The starting design is an 89-residue minibinder that rests two helices and a loop against its target, the molybdopterin synthase sulfur carrier subunit from Gammaproteobacteria.

Target sequence: MIKVVFFARVREQLGMDELALQAEFADVSSLRTHLAKRNDNWARVFADHNLLVAVNHEMASSATALTSGDEVAFFPPVTGG

Starting design: PTLAEEIVRVGREEGFVEVSVEFDPRRDRYILRFRNERGLRIIVYVSESEFRLFEKHPRNGLLWVRHALQEVKKAAPPGEYVIEFSPPR

The predicted pose of the binder on its target:
């Protein structure tokens, strides 16, 4: 099981703040691909490669390996004014 | 400690000398302010609902705050920078 948490604009665009997945994923990239297949809206959200990702409360990348029990968080990119 | 207190701690660890967390009832949002001695000021707007989500997931919230401060420090000359993490409803 992988727990996924969505923040801010990501949360608002997806319409949910967290999701539990029973499937297994080799890395964040494979998780993103899975999430993007949910519908067209999710595909648009996860097409943004500037999204920030954290794994188990540490900043991560698309290449970061995942194992059962991991928690993954997605945030919008940091945008300055 | 409260989330606001932890945000203040993170701001100080990142080299900011004036750090505050204030709720703005007119806009239903929190205002996080960070100022360093070199004239850099960072203002982060977090909606009430998103602040509650940070309270539910404080480690992720604090991680994002720290990352945002680090990113602005890397890129920014002295000045005021505004980050809208979550717009008001």
């Amino acid at each position: 099981m992988i727990k996924v948490v969505f923040f801010a604009r990501v949360r608002e665009q997806l319409g949910m703040d967290e999701l539990a997945l029973q499937a297994e994923f080799a890395d964040v990239s494979s998780l993103r691909t899975h999430l993007a297949k949910r519908n067209d809206n999710w595909a648009r959200v996860f097409a943004d490669h500037n999204l920030l990702v954290a794994v188990n409360h540490e900043m991560a990348s698309s290449a970061t390996a995942l194992t059962s029990g991991d928690e993954v968080a997605f945030f919008p990119p940091v945008t300055g004014g | 400690p409260t989330l606001a207190e932890e945000i203040v701690r993170v701001g100080r660890e990142e080299g900011f000398v004036e750090v505050s967390v204030e709720f703005d009832p007119r806009r239903d949002r929190y205002i996080l302010r960070f100022r360093n001695e070199r004239g850099l000021r960072i203002i982060v707007y977090v909606s009430e609902s998103e602040f509650r989500l940070f309270e539910k997931h404080p480690r992720n919230g604090l991680l994002w705050v720290r990352h945002a401060l680090q990113e602005v420090k890397k890129a920014a000359p002295p000045g005021e920078y505004v980050i809208e993490f979550s717009p008001p409803r």

The binder's second helix meets target F7, A8 and R11. Its third helix runs from target F7 and E71 across H57 and M59 to F75 and V78, while binder F85 reaches in from a loop near the chain's end. All structures here are predicted, and every effect comes from comparing those predictions, with nothing measured.

Q: The first step puts N60F into the binder's third helix. What happens?

A: The design is more likely to bind, by the model. The asparagine touches target F7 and hydrogen-bonds to target E71. Phenylalanine gives up that bond but lies against target F7, A54, H57, E71, V72 and A73. Covering this partly nonpolar patch seems to be worth more than the polar link. This becomes the working design.

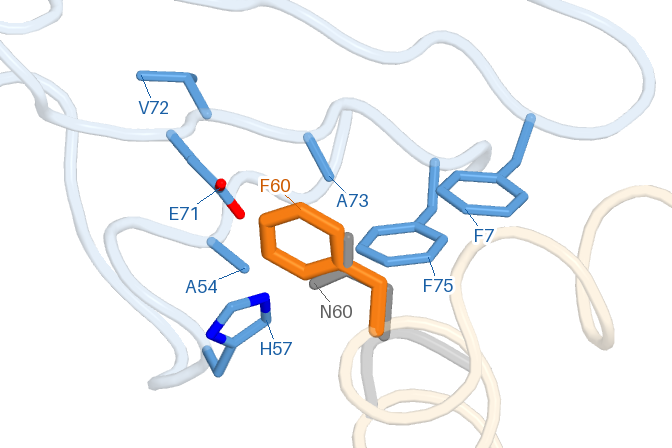
N60F is shown with the old side chain gray, the new one orange, and target residues including F7, A54, E71 and A73 blue. In every panel, a dashed line is a polar contact in that particular model; the text counts only contacts that most of the models share.

Q: How does W64Y, one turn along the same helix, compare?

A: Predicted binding is about the same. Tryptophan touches target F75 and V78, whereas tyrosine touches F75 and P76 and hydrogen-bonds to the P76 backbone. Binder F85 meanwhile leaves target F7, A8 and F75, which may offset the new bond. W64 stays.

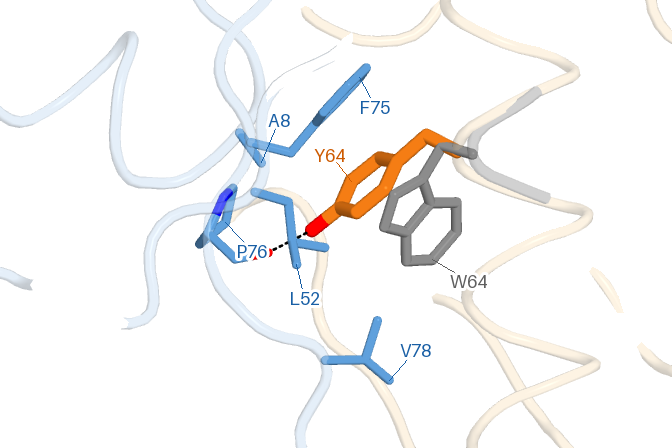
W64Y appears beside target F75, P76 and V78.

Q: What follows from L53H in the second helix together with R89Q at the binder's end?

A: By the model, binding becomes more likely. Histidine keeps leucine's contacts with target F7 and D17, adds R11 and hydrogen-bonds to the backbone of F6. Binder R89 only grazes target E12, and glutamine has no lasting partner. Binder K56 loses its salt bridge to target E18. A ring that can both pack and hydrogen-bond plausibly suits this polar edge, though neither substitution is tested alone. Both join the working design.

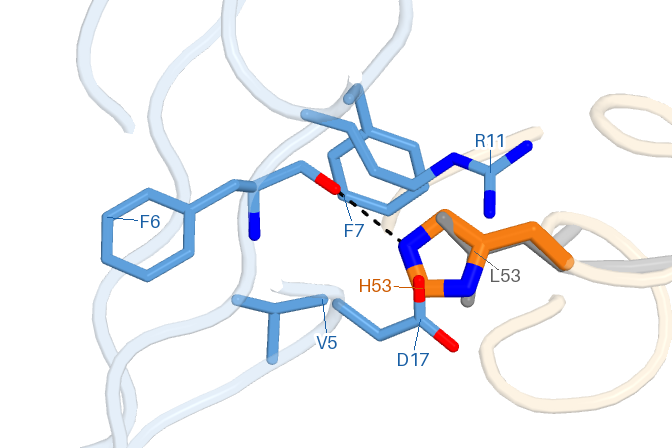
L53H is shown with target F6, F7, R11 and D17.

Q: And H57M, in the loop between those binder helices, with F60H?

A: This pair is less likely to bind, by the model, and is dropped. Methionine still touches target V5 and F7 but loses histidine's hydrogen bond to E18. Binder H60 gains target F75 and a hydrogen bond to target E71, while losing A54 and V72. Either substitution could be responsible.

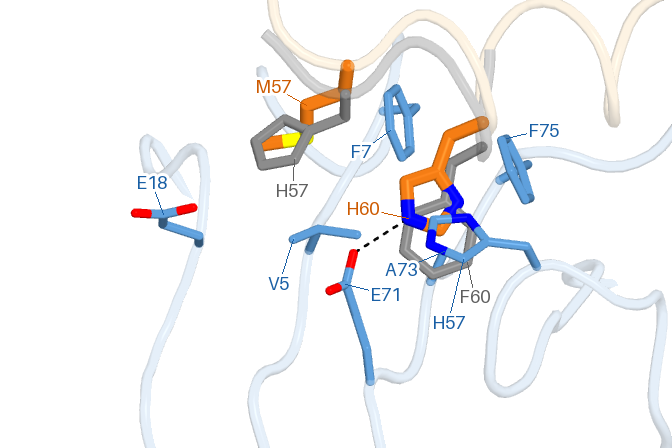
Binder F60H and H57M appear among target V5, F7, E18 and E71.

Q: What does H67Y do in the third helix?

A: It leaves the modelled chance of binding about level. Histidine touches target M59, and the larger tyrosine also reaches L52 and V78. The wider contact brings no evident benefit, and H67 remains.

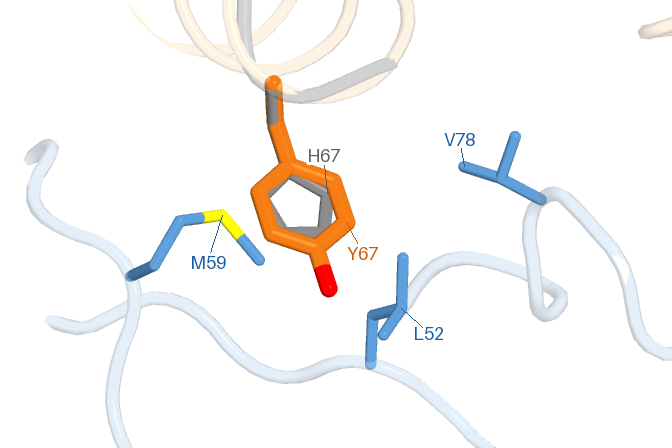
H67Y is drawn with target L52, M59 and V78.

Q: How does S49D, in the second helix, fare alongside W64Y?

A: The model finds little difference. Aspartate turns serine's hydrogen bond with target R11 into a salt bridge. Tyrosine keeps target F75 and adds its bond to the P76 backbone, but binder F85 loses target A8 and P76. Gains and losses may cancel, and neither substitution is kept.

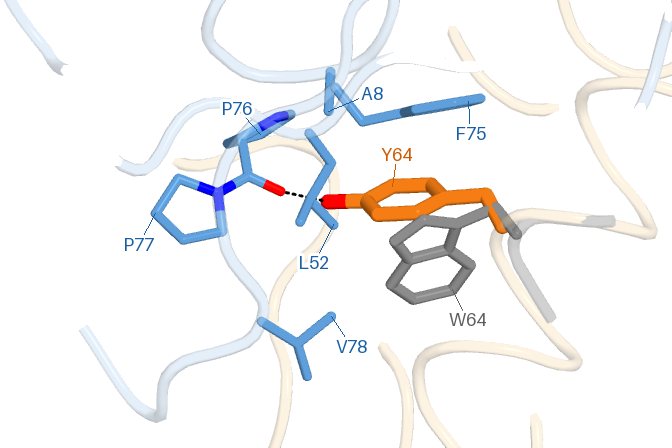
W64Y is shown near target A8, F75 and P76.

Q: What is the effect of E50I in the second helix?

A: Binding is far less likely, by the model. Glutamate lies against target F7 and A8, hydrogen-bonds to the A8 backbone and forms a salt bridge with R11. Isoleucine can make neither polar link and touches only A8. Binder H53 and H57 also lose their hydrogen bonds to the target, suggesting that E50 holds this whole side in place. It is retained.

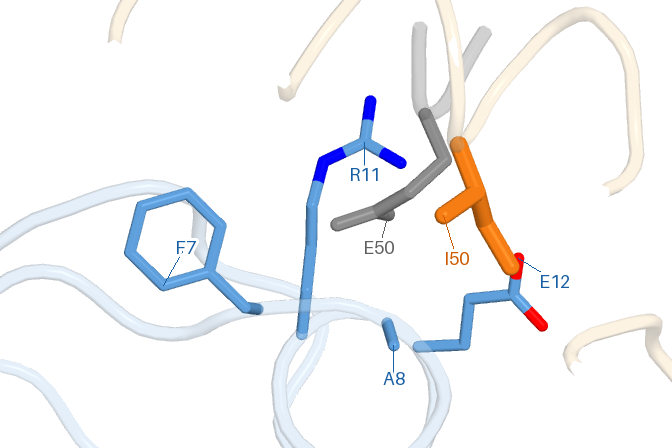
E50I appears with target F7, A8, R11 and E12.

Q: Suppose the binder's third helix takes A68W and A75N. What then?

A: The model rates the design less likely to bind. Position 68 touches target V78 with either side chain, and position 75 has no stable contact before or after. Binder W64 gains target F7, A8 and P76 as binder F85 loses P76, so the added bulk may disturb its neighbours. This step cannot separate the two substitutions, and both are discarded.

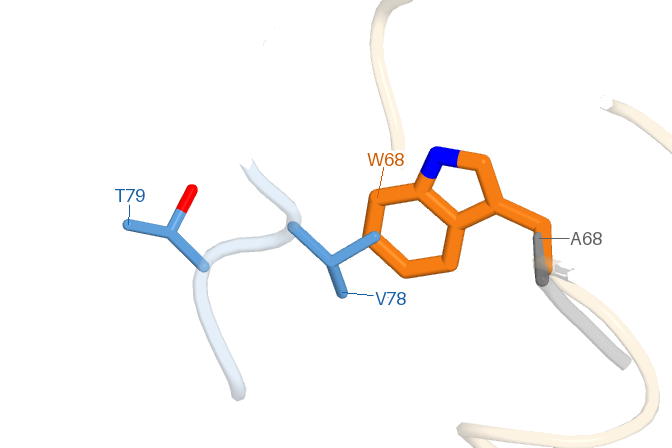
A68W is drawn beside target V78 and T79.

Q: What about S49I with S86K, in the binder's terminal loop?

A: The predicted likelihood of binding falls. Isoleucine loses serine's hydrogen bond to target R11, and position 86 goes from brushing target A8 and E12 to brushing A8 and R9. Binder E50 also slips off target F7, although binder F60 and P88 gain contacts. The lost bond, or a lysine near positive R9, could be the cost. Neither is adopted.

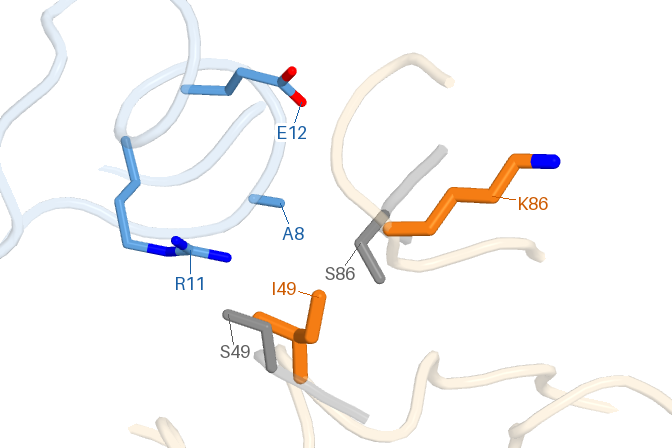
S86K and S49I are shown with target A8, R11 and E12.

Q: How does the design respond to I83V in its fourth strand?

A: It is less likely to bind, by the model. Isoleucine hardly reaches target V78, yet the smaller valine contacts V78 and G80. Farther off, binder F60 gains target F75 and binder H57 loses its bond to target E18. The local contacts do not explain the decline. I83 stays.

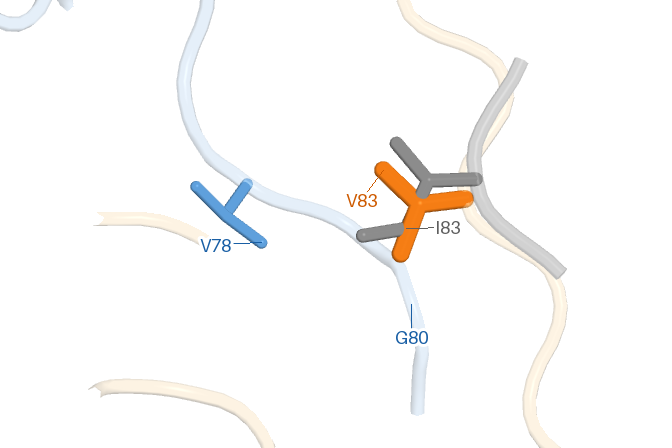
I83V appears next to target V78 and G80.

Q: What does W64Y do alone, now that the working design carries H53 and Q89?

A: Binding is predicted to be about as likely as before. Tyrosine again keeps target F75 and bonds to the P76 backbone. Binder F85 trades target A8 and P76 for a backbone hydrogen bond with R9, and binder K56 regains its salt bridge to target E18. The exchange appears even and is not carried forward.

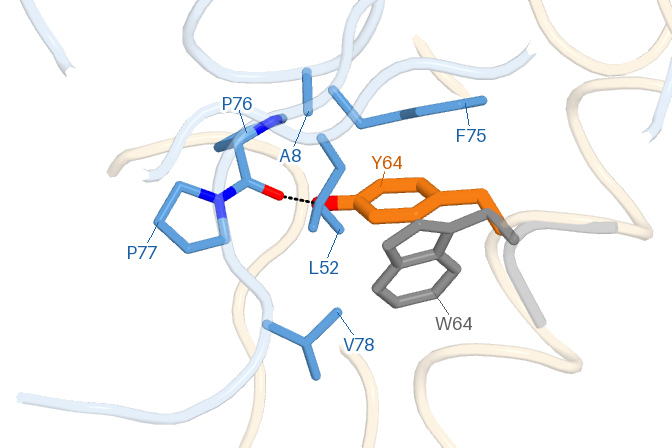
W64Y is drawn with target F75, P76, P77 and V78.

Q: And Y30W, in the binder's second strand?

A: The prediction hardly moves. Neither ring makes lasting contact with the target, which probably explains why. Y30 remains.

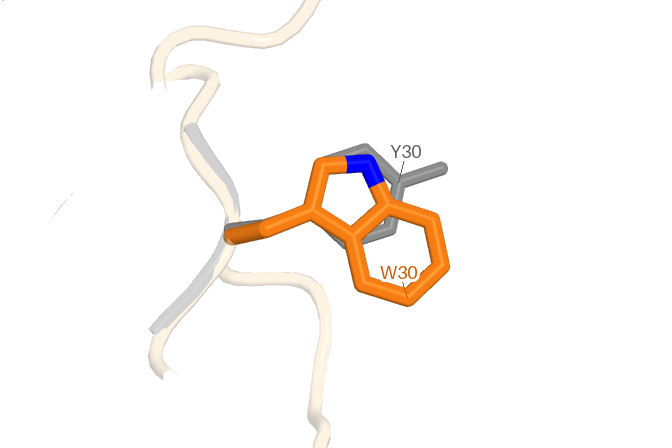
Y30W is shown with no target residue close enough to draw.

Q: What comes of pairing L63A in the third helix with S86D?

A: The result is less likely to bind, by the model. Leucine rests on target H57, E58 and M59, while alanine only skims H57 and M59. Aspartate sits closer against target A8 than serine does, but brings a negative charge near E12. Lost packing and repulsion are both plausible causes, and the pair is set aside.

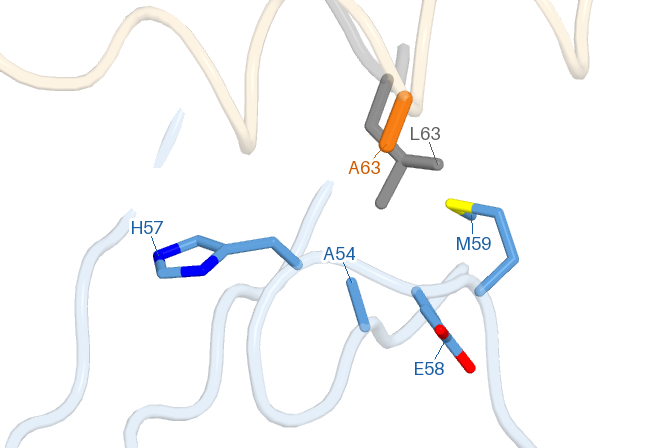
L63A appears with target A54, H57, E58 and M59.

Q: How do F60A and L63V fare together?

A: They make binding less likely in the model. Of phenylalanine's broad patch, alanine retains only target F7, whereas valine keeps all of leucine's partners. Binder H57 also loses target F7. This points toward the missing ring without isolating it. The working design is unchanged.

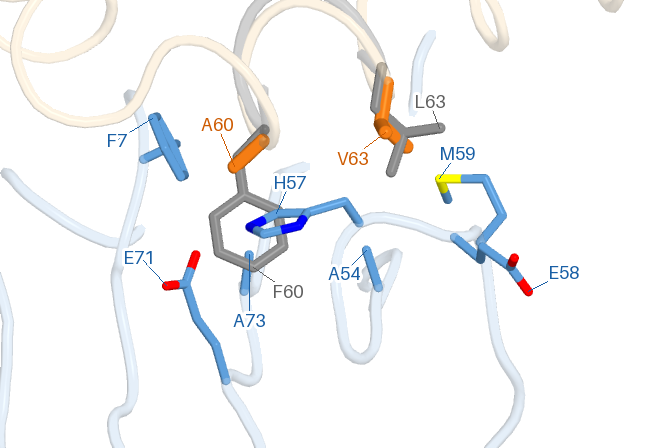
F60A and L63V are shown with target F7, A54, H57, M59 and A73.

Q: What if F60Y comes with S86W?

A: By the model, this design is less likely to bind. Tyrosine hydrogen-bonds to target E71 and gains F75, but loses phenylalanine's contacts with V5 and V72. Tryptophan gives up serine's faint touch on target A8 and E12. The hydroxyl may shift the ring unfavorably, though S86W could also contribute. Neither is kept.

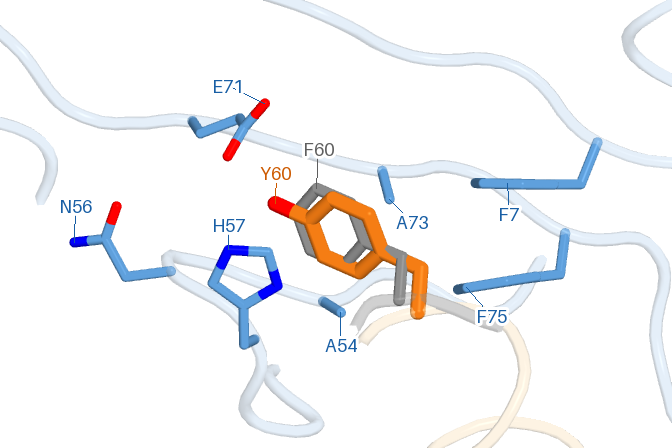
F60Y is drawn among target F7, A54, E71, A73 and F75.

Q: What does S49D do by itself?

A: Modelled binding is essentially unchanged. A salt bridge replaces the hydrogen bond to target R11, perhaps with little net gain because a charged group is costlier to draw out of water. S49 stays.

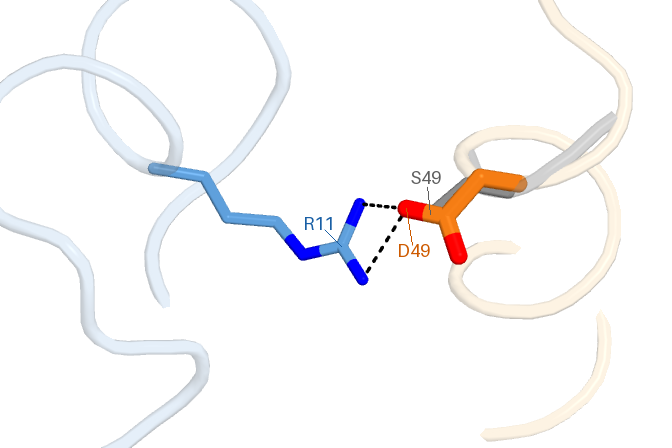
S49D appears beside target R11.

Q: How about E71F in the binder's third helix?

A: The design is about equally likely to bind, by the model. Glutamate has no regular partner, and phenylalanine reaches target V78. That added contact seems to count for little, and the substitution is left out.

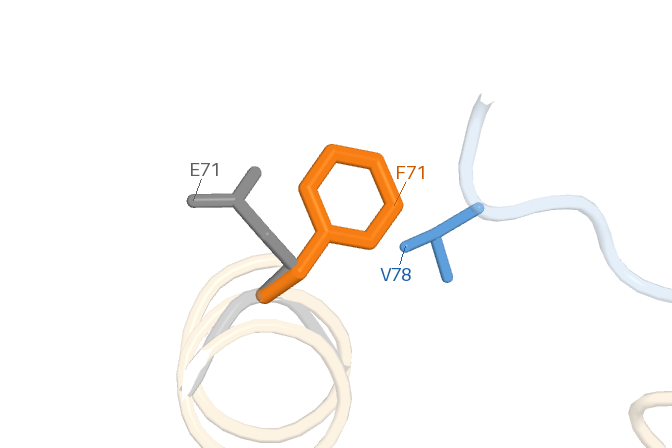
Binder E71F is shown with target V78.

Q: What happens with A68W on its own?

A: The model makes binding far less likely. Like alanine, tryptophan touches target V78, but binder W64 now takes over target A8 and P76 from binder F85. A restored salt bridge from binder K56 to target E18 does not compensate. The large ring probably crowds a spot that fits a methyl group, and A68 is retained.

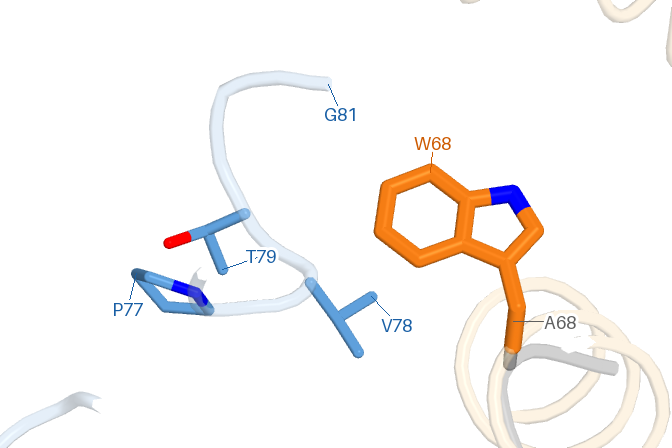
A68W appears with target P77, V78, T79 and G81.

The best design overall carries N60F, L53H and R89Q. By the model, it is far more likely to bind than the start, and its interface is predicted with confidence.

Final design: PTLAEEIVRVGREEGFVEVSVEFDPRRDRYILRFRNERGLRIIVYVSESEFRHFEKHPRFGLLWVRHALQEVKKAAPPGEYVIEFSPPQ

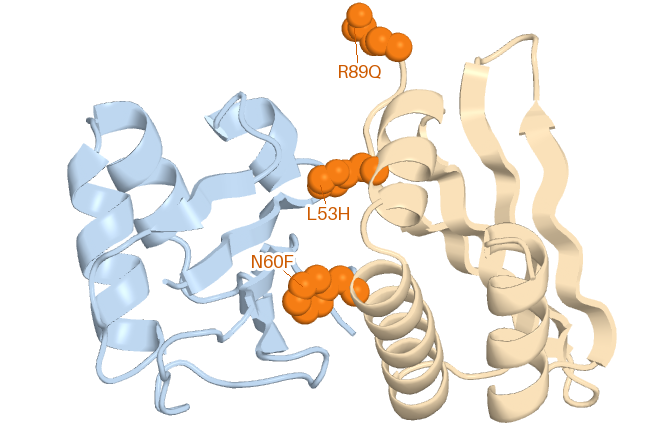
The whole final complex shows the target in pale blue and the binder in pale orange, with the substituted side chains as orange spheres.

The predictions favor a binder that surrounds target F7 with packing and secures the nearby edge with polar bonds. The clearest preferences are glutamate at binder position 50, for target R11 and the A8 backbone, and phenylalanine at 60, for the patch around target A54 and A73. Paired substitutions suggest, less firmly, histidines at binder 53 and 57 for hydrogen bonds to the target's F6 backbone and E18, and leucine at 63 against target M59. Binder position 49 accepts serine or aspartate, 64 accepts tryptophan or tyrosine, and 83 does better with isoleucine than valine.

The predictions most strongly disfavor swapping binder E50 for nonpolar isoleucine or A68 for bulky tryptophan. Designs with a small or polar residue at 60 also fall behind, and extra aromatic contact with target V78 from binder 67 or 71 brings no predicted gain.